The target was a cupin from a Rhodospirillaceae bacterium.

Target sequence: MKTVVLTLDEYLSWRSSEEDLCLRLTSGDTAAITISENGHDAQAIHLNIGSEIEIPAGQWFTIETLGIQTKITFNKDKFKETIAPHEWRPTPRSSALN

Starting minibinder sequence: QEEPMTSKSIEASFFSPALQEELRRLAYRLLRDRLGARDVEISFEVEGGTHIFKLRVPDRYRDDPEQMEIFRELARLVFRNQ

Structure prediction before any mutation:
Amino acid sequence: MKTVVLTLDEYLSWRSSEEDLCLRLTSGDTAAITISENGHDAQAIHLNIGSEIEIPAGQWFTIETLGIQTKITFNKDKFKETIAPHEWRPTPRSSALN
Amino acid sequence: QEEPMTSKSIEASFFSPALQEELRRLAYRLLRDRLGARDVEISFEVEGGTHIFKLRVPDRYRDDPEQMEIFRELARLVFRNQ
Repeated sequence: MKTVVLTLDEYLSWRSSEEDLCLRLTSGDTAAITISENGHDAQAIHLNIGSEIEIPAGQWFTIETLGIQTKITFNKDKFKETIAPHEWRPTPRSSALN
Repeated sequence: QEEPMTSKSIEASFFSPALQEELRRLAYRLLRDRLGARDVEISFEVEGGTHIFKLRVPDRYRDDPEQMEIFRELARLVFRNQ
């Protein structure tokens, strides 16, 4: 199983996996996961401790903490990822949007 | 079993009708102003206690690469203002 720690300055940028994934928020603050199967429609899901989400292969997702620190555990220790093109990247990380 | 589950009322508070409308107006303004998107559909759902914020964008806006990041930022704002 692969564990990722998300912090205020680190989010899991848009990516997809060649394999189906299941992830769980194992500890820390709540998080948002945003998922898109086609790159223009999306849904965002509010994750609490113990939440599990299944992400089908090929779907785009990104995860960020809504507080200070969040631990996410994937059901696989290795999976081949495709990182979204840089054109999906946000404008400068101005923190004060909220 | 007498005590009603307050989780329903808590969920209603999280996405109150007034809050939903305010967030919807903000989302439409941002998406329209930044992407020129006019016919986006936005909804707020609760499934099994899980809060979900959805966006559907018409096909003609598929060439706008910033929309996914704008949506992610918007979702962050929505969930942090619970």

Nothing was measured: all structures and effects on binding were computed predictions.

## Trial 1: K54W/E73I

K54W/E73I, in the binder's second strand and second helix, was computed to be unfavorable against the starting design. W54 lay against target Q43 as the lysine had, and I73 newly reached target L97. Binder F71, however, lost target T34 and Q43, and the added hydrophobic bulk brought no net benefit.

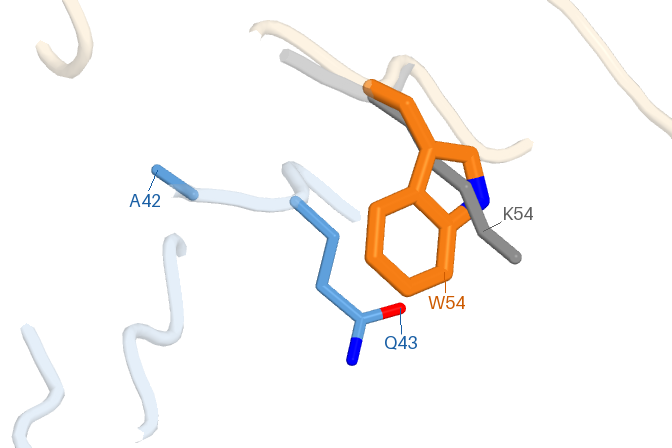
K54W beside target A42 and Q43, with the old side chain gray, the new one orange and target residues blue. Dashes in these pictures mark polar contacts in a single prediction; the text follows the consensus of the predictions, so the two can differ.

## Trial 2: L55M/L77E

Predicted affinity hardly moved with L55M/L77E, and the starting design remained the running best. Strand residue 55 kept its hydrogen bond to target A42, a link between backbones that requires no particular side chain. Helix position 77 made no lasting contact either way.

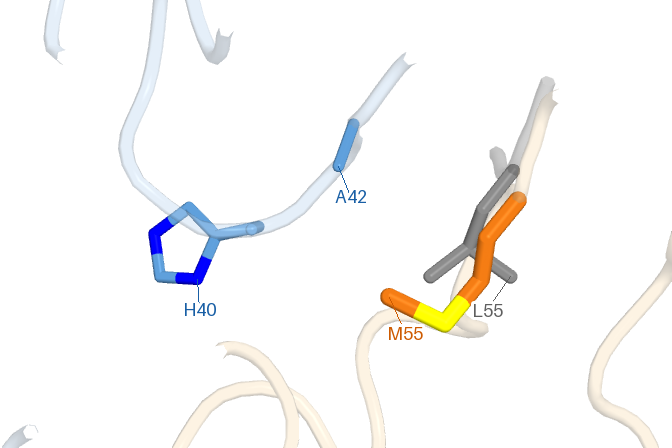
L55M with target H40 and A42.

## Trial 3: R62P/R72F

R62P/R72F left predicted affinity about level. The loop proline gave up target H40. On the helix, F72 lost target Y11 and the salt bridge to E64, but kept T62 and gained W14, T34 and R89. Aromatic packing may have offset the losses.

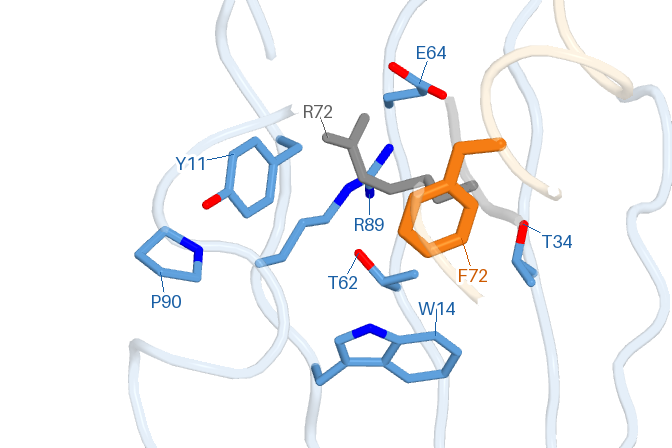
R72F among target Y11, W14, T34, T62, E64 and R89.

## Trial 4: F53L/F71E/A75D

With F53L/F71E/A75D, predicted affinity fell sharply, and the binder could not be placed reliably. F71 had covered target T34, A42, Q43 and A44, with A75 at the edge of that patch. Burying carboxylates on this uncharged surface was probably costly, though the strand mutation may have contributed.

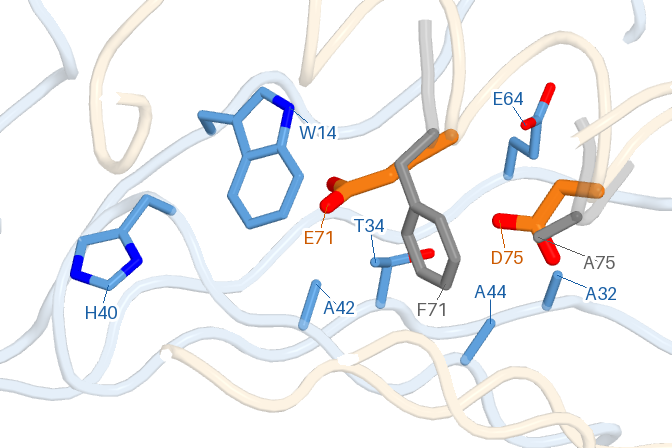
F71E and A75D laid onto the earlier pose, near target T34, A42 and A44.

## Trial 5: P65I/E69M

Predicted affinity decreased with P65I/E69M. In the loop, I65 touched target E87 and W88 as proline had. Helix residue M69 stayed against target P90 but lost glutamate's hydrogen bond to W14. The cost could not be assigned to either mutation.

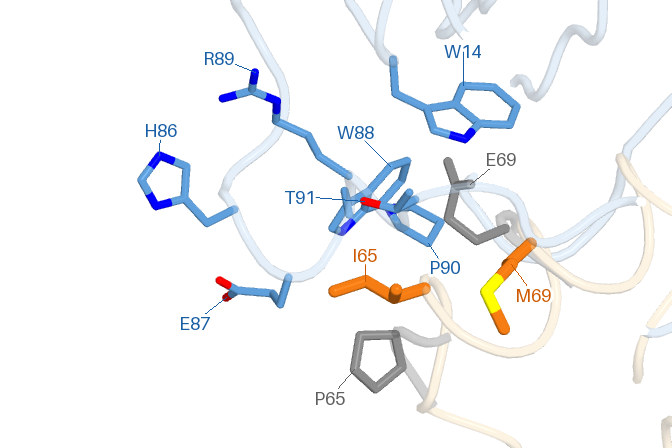
E69M and P65I with target W14, E87, W88 and P90.

## Trial 6: M68Y/F71M

The helix pair M68Y/F71M was computed to be unfavorable. Y68 added hydrogen bonds to the target backbone at G39 and H40, while M71 no longer reached target T34 and binder R76 stopped packing against target E64. The new bonds may not have repaid the loss of the ring at 71.

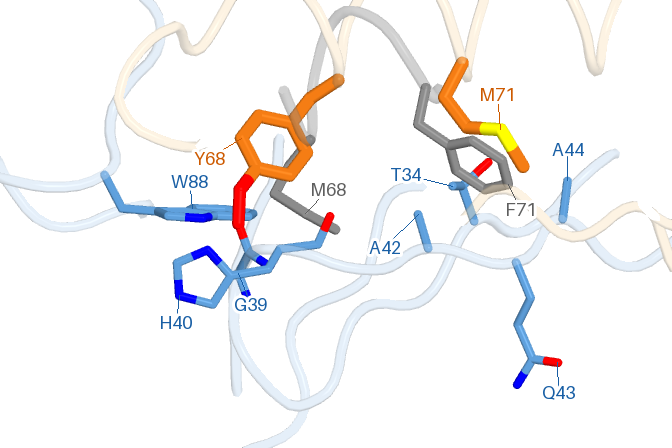
M68Y and F71M beside target T34, G39, H40 and A42.

## Trial 7: E69G/R80K

E69G/R80K made little difference to predicted affinity. K80 leaned on target L66 like the arginine before it. G69 exchanged a hydrogen bond to target W14 for a backbone bond to W88, while binder M68 bonded to W14 instead. The glutamate thus appeared dispensable.

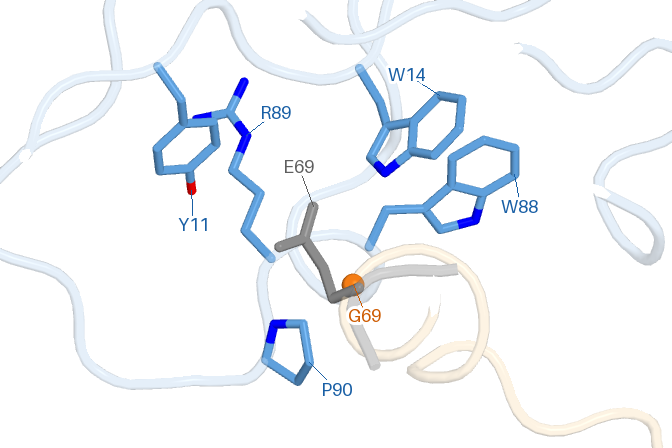
E69G with target W14, W88 and P90.

## Trial 8: I52Q/E69S

Predicted affinity fell with I52Q/E69S. On the strand, Q52 kept target I45 and added a hydrogen bond to Q43, while S69 only grazed the target around W14 and P90. Since glycine had been tolerated at 69, reduced hydrophobicity at 52 was a plausible cause.

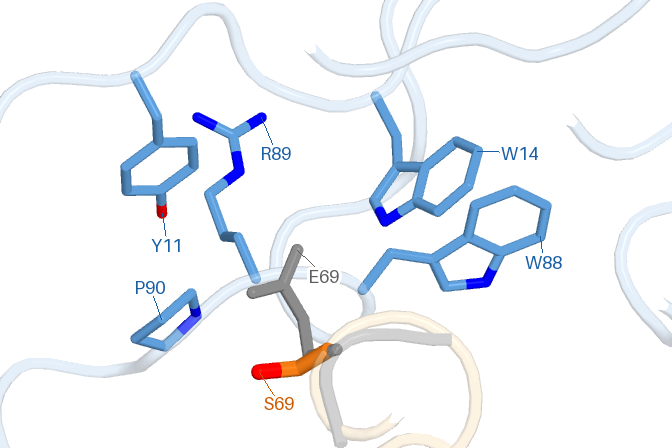
E69S near target W14, W88, R89 and P90.

## Trial 9: I52W/R72K

I52W/R72K was computed to be unfavorable. W52 left target I45 for I35, Q43 and I53, and K72 preserved the salt bridge to target E64. Losses elsewhere may have mattered more: binder H51 gave up its backbone bond with target H46, and binder M68 parted from target W88.

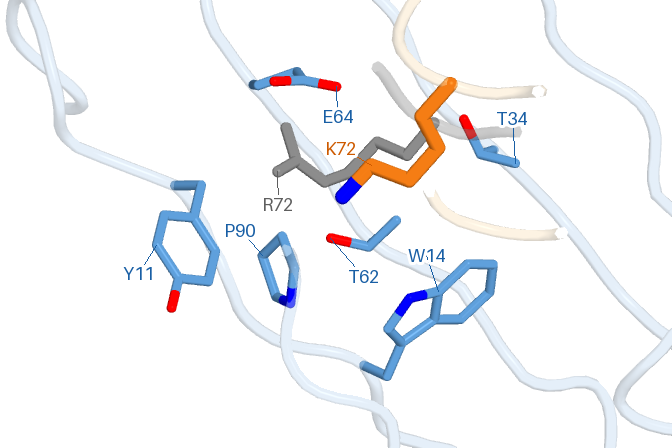
R72K among target W14, T34, T62 and E64.

## Trial 10: F53L/E69S/A75F

Under F53L/E69S/A75F, predicted affinity decreased. L53 retained its backbone pairing with target A44, and S69 bonded to the backbone of target R89. F75 spread over target T34, A42, Q43 and A44, the patch binder F71 had occupied, so the rings may have competed for room.

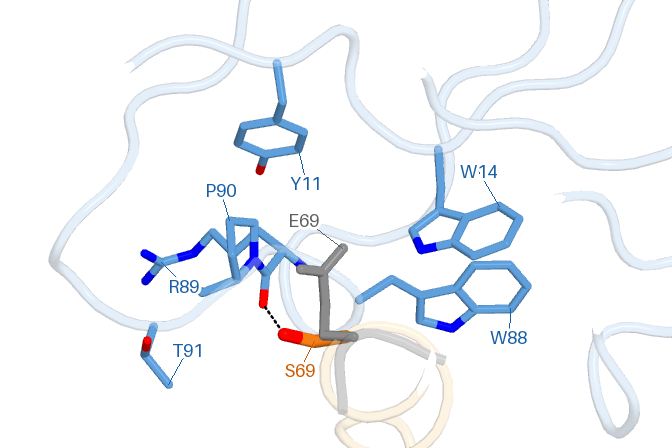
E69S with target W14, R89 and P90.

## Trial 11: F14L/R72Y

F14L/R72Y brought a fall in predicted affinity. Loop residue L14 lost target H46, and Y72 traded the salt bridge with target E64 for a hydrogen bond to W14 and nearby packing. Phenylalanine had shed that bridge without net harm, which pointed tentatively to the tyrosine hydroxyl or to F14L.

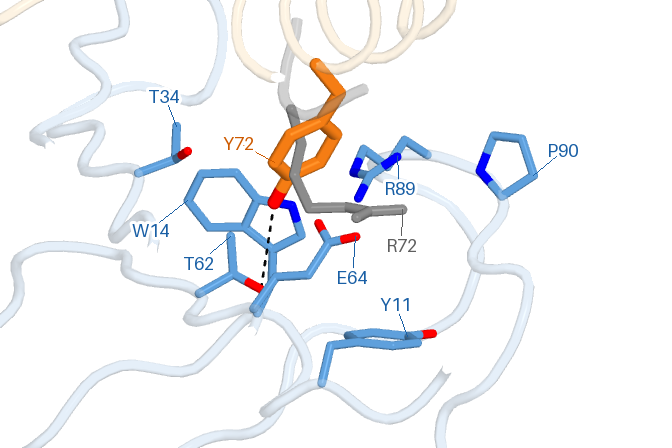
R72Y among target W14, T34, E64 and R89.

## Trial 12: L30F/T50Q/L77V

Predicted affinity rose with L30F/T50Q/L77V, which replaced the starting design as the running best. Where strand residue T50 had only brushed the target, the longer glutamine rested on target I45 and hydrogen-bonded to the backbone of E52. That reach may have helped, although helix residues F30 and V77, neither in sustained contact, could have acted indirectly.

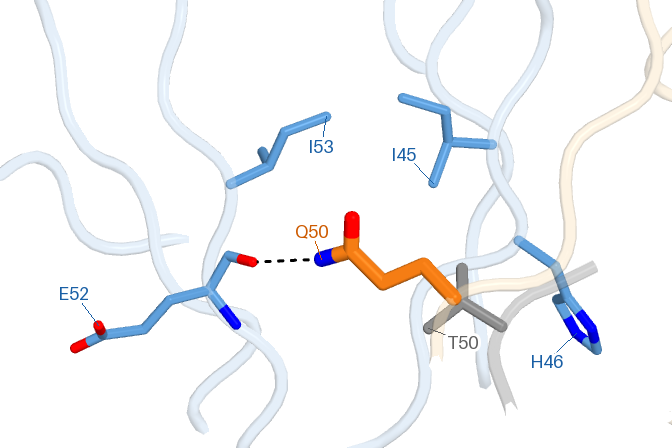
T50Q beside target I45, H46 and E52.

## Trial 13: R72Y/F79Y

Added to the new running best, R72Y/F79Y was computed to be strongly unfavorable and gave no dependable binding geometry. Helix residue F79 had nestled among target A32, A44, I45, H46 and L66. A hydroxyl might suit that largely nonpolar pocket poorly, but R72Y had also appeared in an earlier setback.

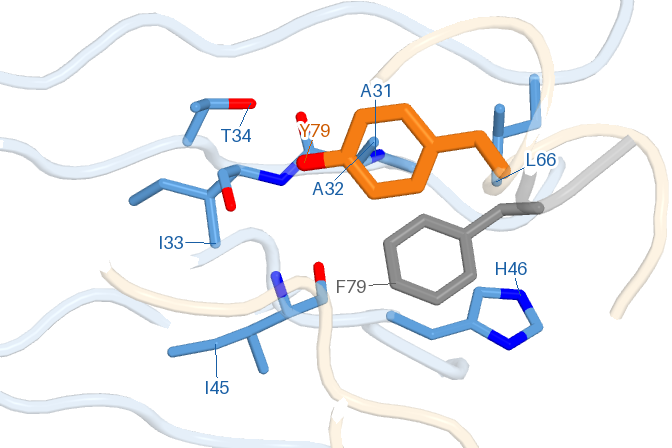
F79Y laid onto the earlier pose, among target A32, I45, H46 and L66.

## Trial 14: Q50L/E69D/A75G

Predicted affinity held roughly steady with Q50L/E69D/A75G, which was not retained. L50 kept target I45 without the bond to E52, D69 engaged target R89 and P90, and G75 skimmed target A32 and A44. The glutamine's hydrogen bond seemed either minor or compensated.

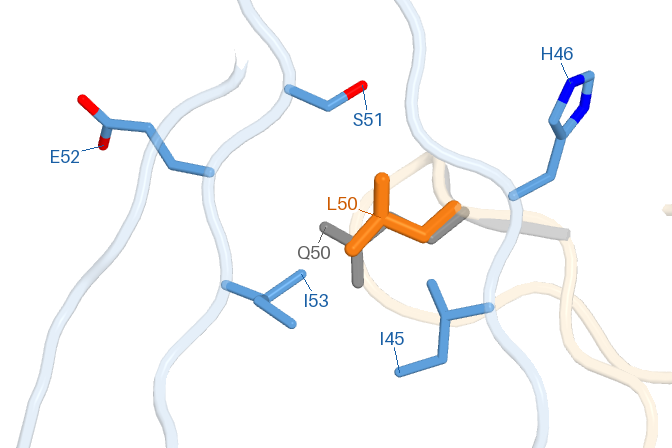
Q50L with target I45 and E52.

## Trial 15: Q50S/P65R/F79K

Predicted affinity decreased steeply with Q50S/P65R/F79K, and no trustworthy complex emerged. In the earlier pose, K79 would have brought a charge into the pocket lined by target A32 and L66. This was a likely penalty, though inseparable from the strand and loop mutations.

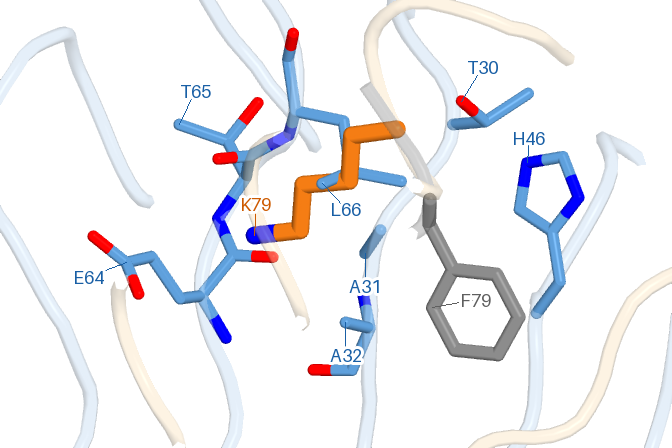
F79K laid onto the earlier pose, near target A32, H46 and L66.

## Trial 16: I52W/R76S

I52W/R76S was computed to be favorable and was carried forward. Unlike in trial 9, W52 kept target I45 while extending over I35, Q43, A44 and I53. On the helix, S76 replaced a salt bridge to target E64 with a hydrogen bond, and binder R80 took over the ion pair. Any benefit from the broad indole apparently depended on the surrounding sequence.

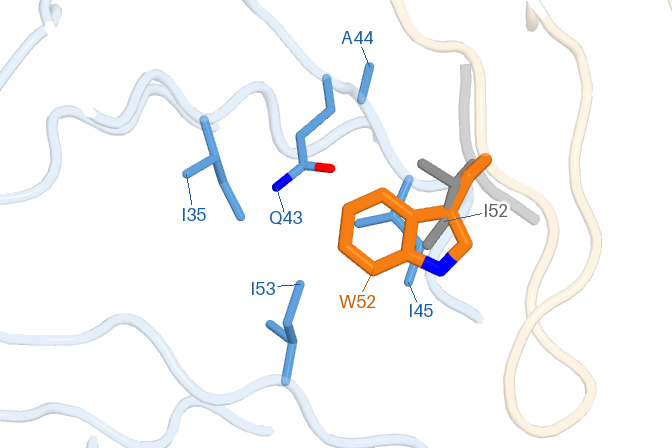
I52W against target I35, Q43, A44, I45 and I53.

## Trial 17: D64E/S76H

With D64E/S76H, predicted affinity increased, and both mutations joined the running best. H76 packed against target E64 and L66, perhaps filling space that serine had left open. The binder's own E64, in the loop, made no persistent contact, but its neighbor D63 gained a hydrogen bond to target H40. Either mutation could have been responsible.

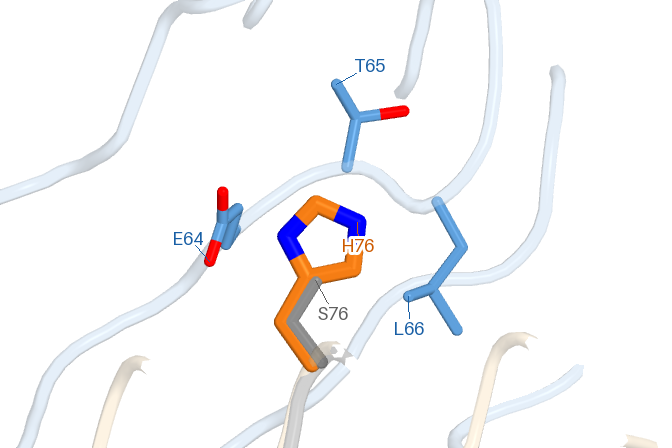
S76H beside target E64, T65 and L66.

## Trial 18: L55W/P65S/A75L

L55W/P65S/A75L caused a large fall in predicted affinity, and the binder shifted on the target. W55 lost the backbone pairing with target A42, S65 scarcely reached target E87, and L75 pressed on target A32 and A44. Binder Q50 and W52 also lost packing. Extra bulk at 55 or 75 may have forced the rearrangement.

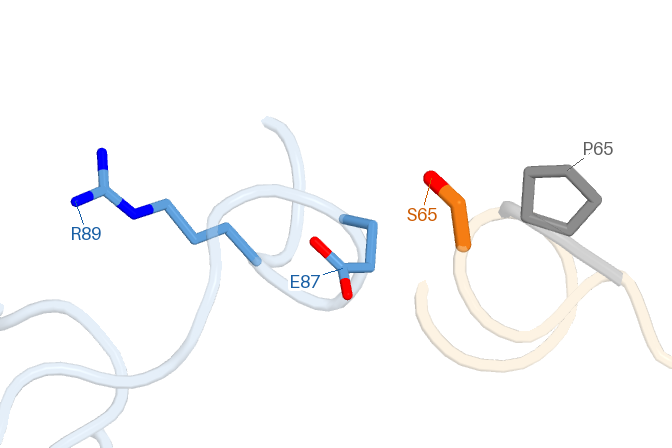
P65S near target E87 and R89, with the old binder laid onto the new pose.

## The final design

The best design came from trial 17. It carried L30F/T50Q/I52W/D64E/R76H/L77V, with predicted affinity far above the start and a confidently modelled interface.

Final sequence: QEEPMTSKSIEASFFSPALQEELRRLAYRFLRDRLGARDVEISFEVEGGQHWFKLRVPDRYRDEPEQMEIFRELAHVVFRNQ

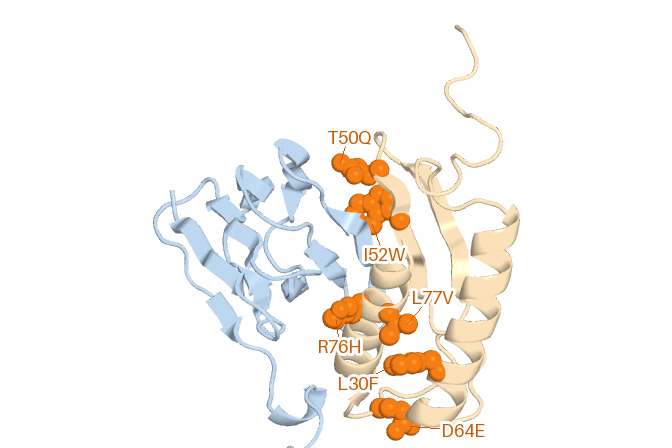
The final complex, with the target pale blue, the binder pale orange and side chains that differ from the start as orange spheres.

## What this target wanted

The predictions favored a binder strand paired with the target's own, joining the backbones of binder F53 and L55 to target A44 and A42. Along that strand they favored a side chain at 50 long enough to reach target I45 and, in a suitable background, a broad aromatic at 52. In the following loop, binder V57 and D63 held target H40.

On the helix, the preferred arrangement placed methionine at 68 against target W14 and W88, phenylalanine at 71 over target A42, and phenylalanine at 79 in the pocket beside target L66. Binder R72 and H76 met target E64, although phenylalanine was tolerated at 72. Position 75 fared best when small.

The predictions argued against charge at 71, 75 or 79, a hydroxyl on an aromatic ring at 72 or 79, bulk at 75 and tryptophan at 55. Because every trial combined mutations, each of these preferences remained an inference.